Researcher: The target is the bacterial sensor protein FixL.

Target sequence: MNSAMHTKSPIDFEQLVDVIGDAVVISDASGAITLWNPAAARMFGFTPEEALGNSLDLIIPERLRGRHWSGYEKTMATGETRYGHDVLRVPAVHKDGRSLSIAFTVALLHSSGPEQSVTGIVAVIRDETSRFTEERNLRKRLAELEAKSGA

Starting minibinder sequence: QSPVEQLQDDLLHIARQLDAQEAAIARAGGEDAPELKEEVFERAKAEGREYKDAHKAELRRLIRENPGDEELRRKYERQIDHLDDLFDFAFGRR

Modelled complex:
């Protein structure tokens, strides 16, 4: 008889997701938003009431929606992501229409049964708009200074 | 910064310029707006392709300069594939 005792402190996972400073967004197999934490509301400007049950199209630039959904459907069908845990960087859109530059990772959620079918996708998202803009401005200034010194 | 990260930054820059151009076209209005939007998209795509092709060419050069290094070749070939994927996501057809 293999006796193993496991004791762990209870974790309030809803509170954990609520206090995380990065946006946490979950969407189901149909692409409908099923979790939208407080950081997502601050980052994208949509309240949970406006986001839950709606499509990720809320935050995806129109020109990218077709490509996004093509990849989403492939992921749901295969149960695999091409990029694993790599950080992906893309544009996104705030509720007020302004452009965002975001960095994110994705993870798959599976059913608890023996099928282990994919039931949703989790995105953990950081807004890099200010950092991206500052880095591009610095590069531009350096290139201008190097061009003047080489002339 | 890797060629993959560099292309991601280049494509983000092009995307922000494209968004600004499309917003300006929408503000101006007029019957030519759809044609102008298509034109600025195709210009953005051509610019993105030039960045992608330049990064791929550099990786291919590094492979050629290191014959027999199979680990390096496989690493850079995976990066070349990733560069294609980034461009196709940003500008690929439906």
């Amino acid at each position: 008889m293999n006796s193993a005792m496991h004791t762990k402190s209870p974790i309030d996972f809803e509170q954990l997701v609520d206090v995380i400073g990065d946006a946490v967004v979950i969407s189901d197999a149909s692409g409908a938003i099923t979790l939208w934490n407080p950081a997502a509301a601050r980052m994208f400007g949509f309240t949970p009431e406006e986001a839950l049950g709606n499509s990720l199209d809320l935050i995806i630039p129109e020109r990218l929606r077709g490509r996004h959904w093509s990849g989403y459907e492939k992921t749901m069908a295969t149960g695999e992501t091409r990029y694993g845990h790599d950080v992906l960087r893309v544009p996104a859109v705030h509720k007020d229409g302004r452009s965002l530059s975001i960095a994110f990772t994705v993870a798959l959620l599976h059913s608890s049964g023996p099928e282990q079918s994919v039931t949703g996708i989790v995105a953990v998202i950081r807004d890099e708009t200010s950092r991206f803009t500052e880095e591009r401005n610095l590069r531009k200034r350096l290139a201008e200074l190097e061009a003047k010194s080489g002339a | 910064q890797s060629p993959v990260e560099q292309l991601q930054d280049d494509l983000l820059h092009i995307a922000r310029q494209l968004d600004a151009q499309e917003a300006a076209i929408a503000r101006a209005g007029g019957e030519d707006a759809p044609e102008l939007k298509e034109e600025v998209f195709e210009r953005a795509k051509a610019e993105g392709r030039e960045y992608k092709d330049a990064h791929k060419a550099e990786l291919r050069r590094l492979i050629r300069e290191n014959p027999g290094d199979e680990e390096l070749r496989r690493k850079y070939e995976r990066q070349i594939d990733h560069l294609d994927d980034l461009f196709d996501f940003a500008f690929g057809r439906r």

All structures and effects on binding here are computed predictions, not laboratory measurements.

In the binder's third helix, Asp85 forms a salt bridge with target Arg82 and a hydrogen bond with Tyr83, while Asp88 and Ala90 graze target Arg67 and Leu64, respectively. Is it true that p.Asp85Ala + p.Asp88Glu + p.Ala90Val would leave binding unaffected?

Modeller: No, predicted binding drops sharply, and no reliable complex emerges. Losing the salt bridge may contribute, but the three changes cannot be separated here. The starting design remains the incumbent.

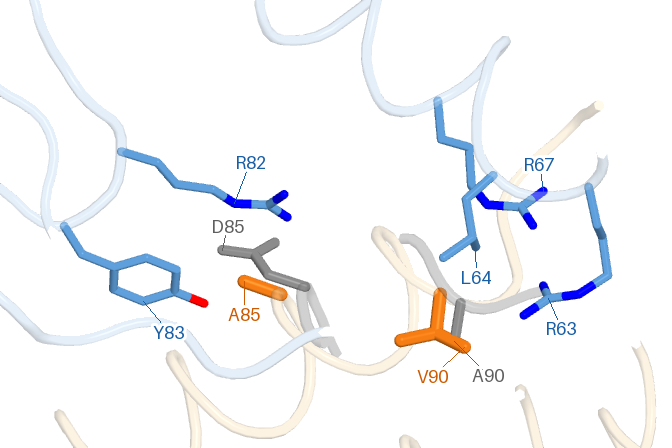
Binder changes p.Asp85Ala + p.Ala90Val, with old side chains gray and new ones orange, beside target Leu64, Arg82 and Tyr83 in blue. Only one of the repeated predictions is pictured each time, with dashes for its possible hydrogen bonds; the text goes by what most predictions agree on, which may be fewer bonds.

Researcher: Binder Ala15, in the first helix, brushes target Arg63 and Pro91. In the third, His82 rests on target Tyr83, and Phe89 on target Leu64 and Arg67. Would ordering p.Ala15Asn + p.His82Phe + p.Phe89Tyr give me a better binder?

Modeller: Yes, a better binder is predicted, and it becomes the incumbent. Asn15 hydrogen-bonds to target Arg63 and lies against Pro91. Phe82 covers target Tyr83, Asp86 and Leu88, while Tyr89 adds target His68, Val90 and a backbone hydrogen bond to Arg67. Binder Glu22 and Phe41 also engage target Arg63. Broader contact probably helps, though this mutant singles out no one change.

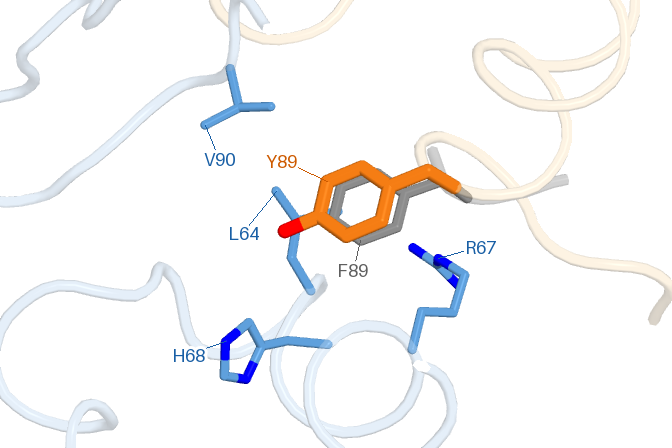
The p.Phe89Tyr change beside target Leu64, Arg67, His68 and Val90.

Researcher: Along the binder's first helix, Asp10 pairs with target Arg139, Arg16 leans on target Phe132, and Leu18 on target Arg63. My claim is that p.Asp10Lys + p.Arg16Val + p.Leu18Thr beats the incumbent. Agree or disagree?

Modeller: Disagree; it is predicted to bind far worse, with no dependable placement. Lysine may be repelled by target Arg139, and the shorter side chains may sacrifice packing.

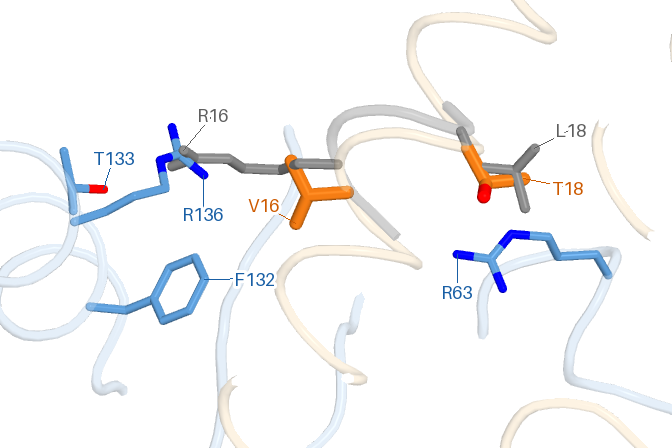
The p.Arg16Val + p.Leu18Thr changes near target Arg63 and Phe132.

Researcher: Binder Leu12, in the first helix, nestles among target Arg89, Val90, Pro91, Ser101 and Phe132. Binder Tyr89 contacts target Leu64, Arg67, His68 and Val90, and binder Phe91 skims that arginine. Does p.Leu12His + p.Tyr89Glu + p.Phe91Glu improve binding?

Modeller: No, it makes predicted binding much worse, and the binder's position is uncertain. Polar and charged replacements probably suit these sites poorly, since burying them means stripping away water.

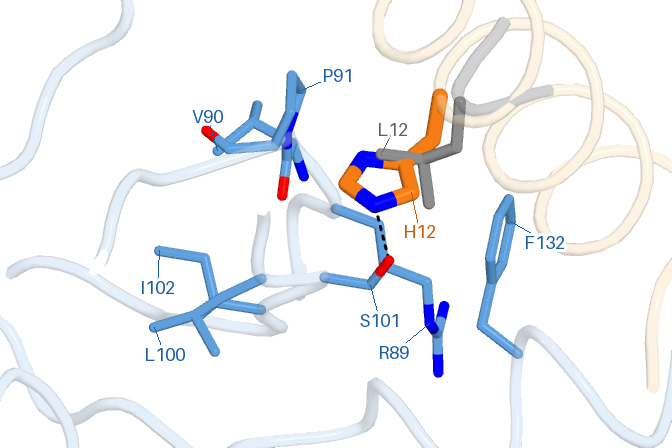
The p.Leu12His change among target Arg89, Val90, Pro91 and Phe132.

Researcher: What does p.Tyr89Phe alone do to the strength of the complex? It removes the hydroxyl from the ring lying against target Leu64, Arg67, His68 and Val90.

Modeller: It weakens the modelled complex. Phenylalanine keeps target Arg67 and Val90 but loses Leu64 and His68, and binder Glu22 and Phe41 let go of target Arg63. This reversal shows that tyrosine contributes, perhaps through its extra reach. The hydrogen bond to target Arg67 comes from the backbone and survives.

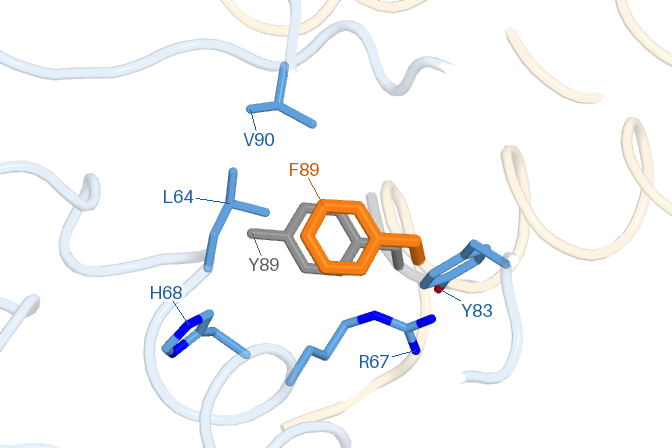
The p.Tyr89Phe change beside target Leu64, Arg67, His68 and Val90.

Researcher: Binder Arg16 touches target Phe132, while binder Leu18 and Asp19 hold target Arg63 by packing and a salt bridge. Would p.Arg16Trp + p.Leu18Gln + p.Asp19Ser leave binding unaffected?

Modeller: No, computed binding falls steeply, leaving no trustworthy arrangement to inspect. Removing both a negative charge and a hydrophobic neighbour from target Arg63 is a plausible cause, though the bulky tryptophan could also matter.

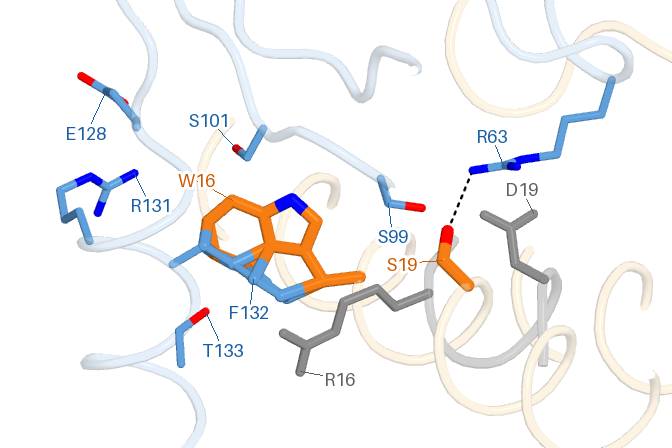
The p.Arg16Trp + p.Asp19Ser changes near target Arg63, Ser101 and Phe132.

Researcher: Binder Asp85 still pairs with target Arg82. Would ordering p.Asp85Ala by itself give me a better binder than I have now?

Modeller: No, a far worse one is predicted. Alanine touches target Arg82 but cannot form the salt bridge. Around target Arg63, binder Asn15 gains contact and binder Phe41 loses it. The charge pair appears important, which could also explain the first mutant.

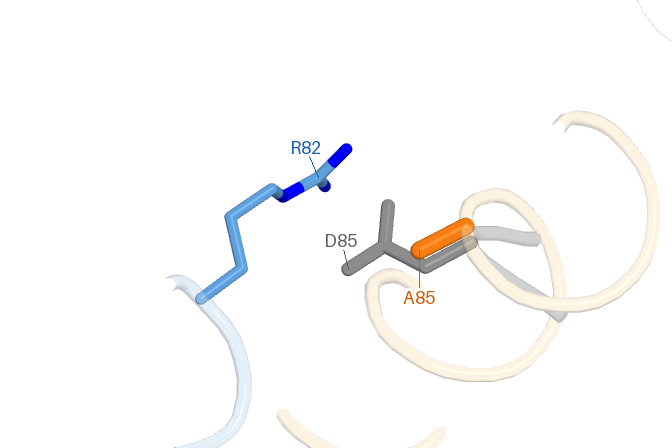
The p.Asp85Ala change beside target Arg82.

Researcher: Binder Leu12 sits between the target's strands and its helical Phe132, and Phe41, in the binder's second helix, meets target Arg63. I claim p.Leu12Asn + p.Phe41Glu binds better than the incumbent. Do you agree?

Modeller: I disagree; expected binding is much worse. Asn12 hydrogen-bonds to the backbone of target Arg89 and keeps Val90 and Phe132, but no longer presses on Pro91 or Ser101. Glu41 hardly reaches target Arg63, and binder Asn15 loses target Pro91. The new hydrogen bond apparently cannot repay the lost packing, though either change could be responsible.

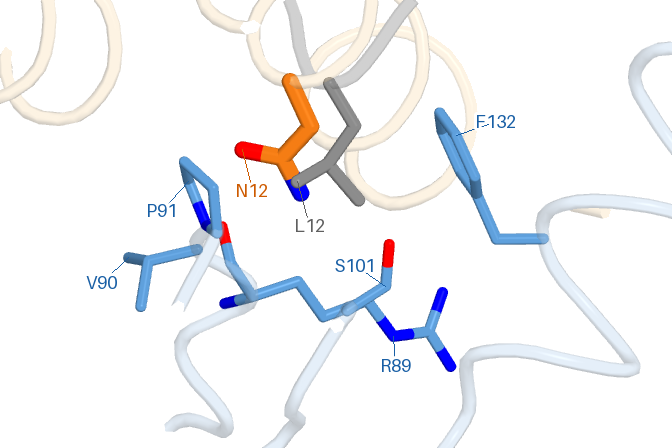
The p.Leu12Asn change among target Arg89, Val90, Pro91 and Phe132.

Researcher: Binder Arg16 lies against target Phe132. Does p.Arg16Glu improve binding?

Modeller: Yes, predicted binding improves, and this mutant becomes the incumbent. Glu16 settles against target Arg136 in a salt bridge. Binder Glu5 and Asp9 also engage target Arg89, and binder His13 meets target Phe132. The target helix here carries Arg131, Arg136 and Arg139, so reversing the charge probably turns repulsion into attraction.

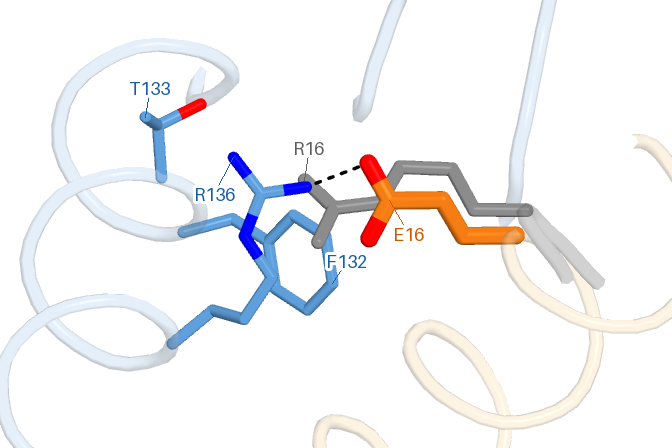
The p.Arg16Glu change beside target Phe132, Thr133 and Arg136.

Researcher: Gln8, in the binder's first helix, hydrogen-bonds to the target backbone at Val87 and Arg89. Binder His13 touches target Phe132 and Arg136, and binder Phe82 covers target Tyr83, Asp86 and Leu88. What does p.Gln8Trp + p.His13Glu + p.Phe82His do to the complex?

Modeller: It greatly weakens it in the prediction, and no convincing binding mode remains. Tryptophan may be unable to reproduce glutamine's hydrogen bonds, and histidine is less hydrophobic than phenylalanine, but the individual effects are unresolved.

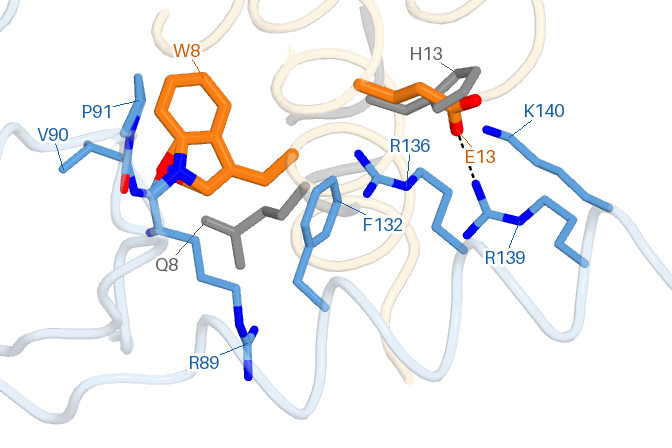
The p.Gln8Trp + p.His13Glu changes near target Arg89, Phe132 and Arg136.

Researcher: With binder Gln8 holding the target backbone and binder Glu16 paired with target Arg136, is it true that p.Gln8Gly + p.Glu16Trp would leave binding unaffected?

Modeller: No, modelled binding drops a long way, and the binder shifts. Gly8 scarcely meets target Arg89. Trp16 contacts target Ser99, Ser101 and Phe132, hydrogen-bonding to Ser101, but salt bridges to target Arg131, Arg136 and Arg139 disappear. Those losses probably outweigh the new packing, and glycine may also loosen the helix.

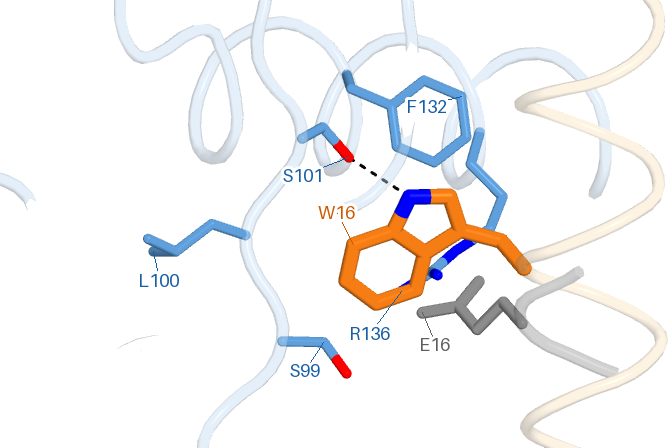
The p.Glu16Trp change near target Ser99, Ser101, Phe132 and Arg136.

Researcher: Binder Leu12 contacts target Arg89, Val90, Pro91 and Phe132, and binder Phe82 contacts target Tyr83, Asp86 and Leu88. Gly92, in a binder loop, grazes target Arg67. Would ordering p.Leu12Asp + p.Phe82Gln + p.Gly92Ala get me a better binder?

Modeller: No, a much worse binder is expected, and it cannot be placed with confidence. Making two hydrophobic contact residues polar is the likeliest explanation.

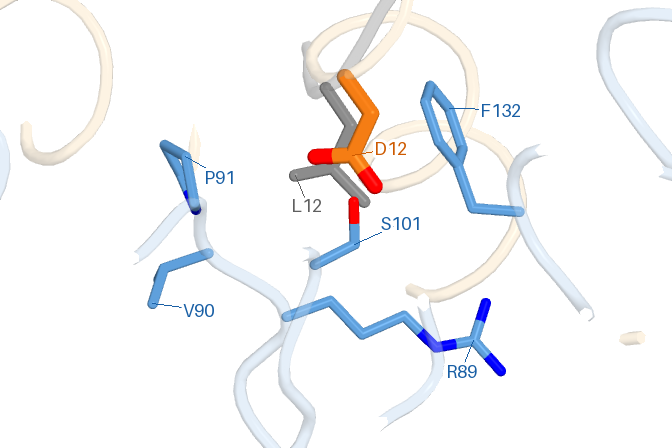
The p.Leu12Asp change, overlaid on the incumbent's pose, near target Val90, Pro91 and Phe132.

Researcher: Suppose binder Gly92 stays and only those two packing residues change. I claim p.Leu12Asp + p.Phe82Gln beats the incumbent. Agree or disagree?

Modeller: Disagree; predicted binding is again far worse, without a reliable complex. The pair does the damage even without the loop change. Burying aspartate near target Val90 and Phe132 could be costly, but its share cannot be separated from the loss of binder Phe82.

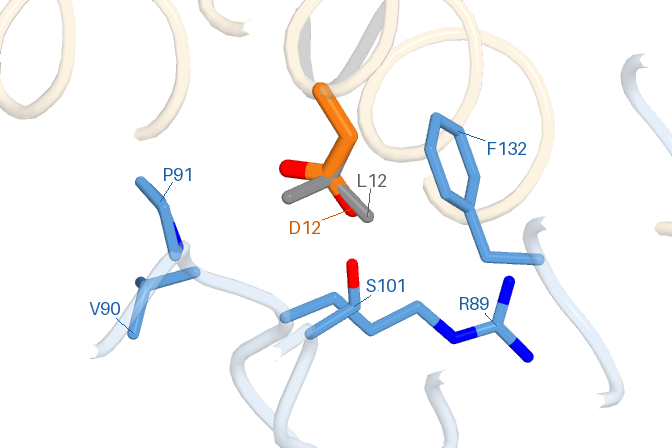
This mutant's p.Leu12Asp change, overlaid on the incumbent's pose, among target Arg89, Val90, Pro91 and Phe132.

Researcher: Gln1, at the binder's tip, has no lasting target contact, while Asp9, in its first helix, forms salt bridges with target Arg89 and Arg131. Does p.Gln1Met + p.Asp9Phe improve binding?

Modeller: Yes, computed binding improves, making this the incumbent. Phe9 lies against target Arg89, Arg131, Phe132 and Glu135, while Met1 only brushes that glutamate. Binder Glu5 now forms a salt bridge with target Arg89, binder Gln8 moves its hydrogen bond from that residue's backbone to its side chain, and binder Leu12 regains target Ser101. Some contact with target Leu88 and Arg67 is lost. An aromatic ring can pack well against arginine and phenylalanine, which may explain the gain, but neither change appears alone.

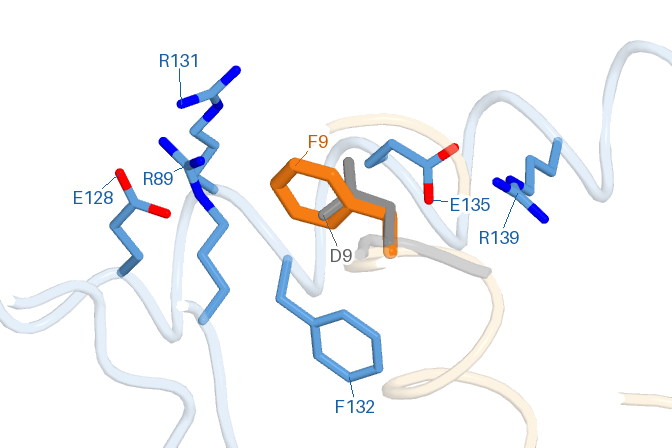
The p.Asp9Phe change among target Arg89, Arg131, Phe132 and Glu135.

Researcher: Binder His13 now only skims target Phe132, Arg136 and Arg139. In the binder's third helix, Gln79 has no steady contact and Asp88 grazes target Arg67. What does p.His13Phe + p.Gln79Asn + p.Asp88Glu do to the strength of the complex?

Modeller: Nothing notable is predicted, so the incumbent stays. Phe13 rests on target Phe132, Glu135, Arg136 and Arg139, while binder Leu12 loses target Ser101. Asn79 and Glu88 behave like the residues they replace. The contacts do not clearly explain why the extra packing brings no gain.

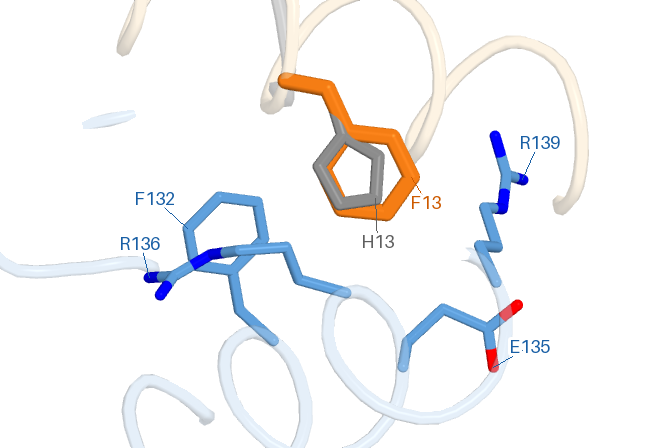
The p.His13Phe change beside target Phe132, Glu135, Arg136 and Arg139.

Researcher: Asp53, in the binder's second helix, has no persistent target contact, and binder His13 has only those light ones. Is it true that p.His13Phe + p.Asp53Glu would leave binding unaffected?

Modeller: Yes, predicted binding is essentially unaffected, and neither change is kept. Phe13 packs only against target Arg136 here, and Glu53 preserves the charge without engaging the target, so the interface probably changes little.

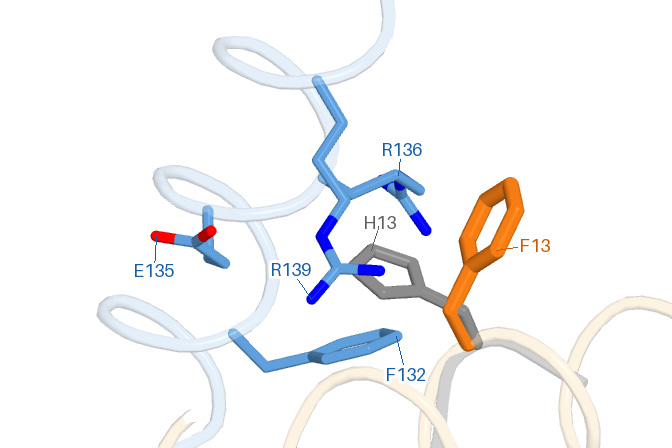
This mutant's p.His13Phe change near target Phe132, Arg136 and Arg139.

Researcher: Asp81, in the binder's third helix, also lacks a steady target partner. Would ordering p.His13Phe + p.Asp81Val give me a better binder?

Modeller: No, an equivalent binder is predicted, and the incumbent stands. Phe13 covers target Phe132, Glu135, Arg136 and Arg139, Val81 finds no partner, and binder Leu12 again loses target Ser101. Position 13 seems to tolerate phenylalanine without benefiting from it.

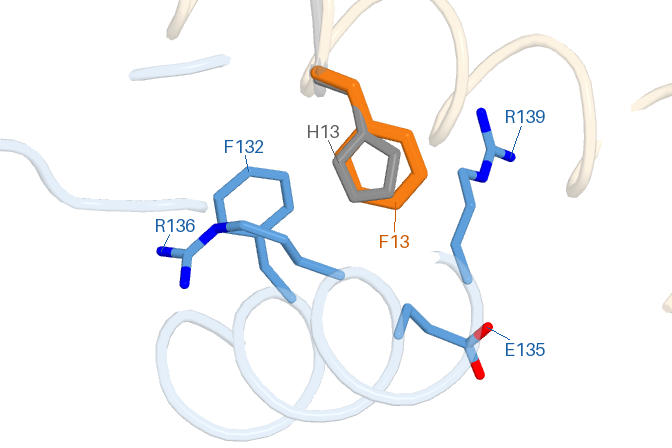
The p.His13Phe change with target Phe132, Glu135, Arg136 and Arg139.

Researcher: Which design is best overall?

Modeller: The one carrying p.Gln1Met + p.Asp9Phe + p.Ala15Asn + p.Arg16Glu + p.His82Phe + p.Phe89Tyr. It is predicted to bind far better than the start, with a confidently modelled interface.

Final sequence: MSPVEQLQFDLLHINEQLDAQEAAIARAGGEDAPELKEEVFERAKAEGREYKDAHKAELRRLIRENPGDEELRRKYERQIDFLDDLFDYAFGRR

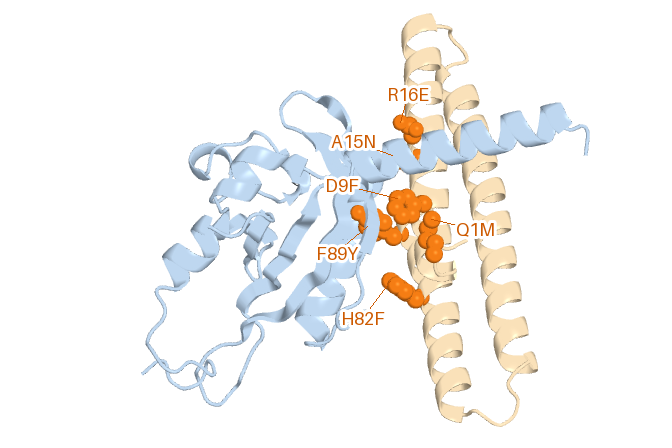
The whole final complex, with the target pale blue, the binder pale orange and side chains that differ from the start as orange spheres.

Researcher: What does this target want from a binder?

Modeller: The predictions favor hydrophobic packing flanked by acidic residues that meet the target's arginines. On the binder's first helix, that means Phe9 and Leu12 between the target's strands and Phe132, Glu16 facing target Arg136, and Gln8 hydrogen-bonding to target Val87 and Arg89. Binder Asn15, Leu18, Asp19, Glu22 and Phe41 surround target Arg63. On the third helix, they favor Phe82 against target Tyr83 and Leu88, Asp85 opposite target Arg82, and Tyr89 along target Leu64, Arg67 and His68.

Single changes support binder Glu16, Asp85 and Tyr89; the other preferences rest on combined changes or contacts alone. The predictions argue against removing the acid at binder position 85 or the hydroxyl at 89 and, less directly, against polar residues at 12 or 82 and replacing glutamine at 8. Extra contact, as at position 13, does not guarantee better predicted binding.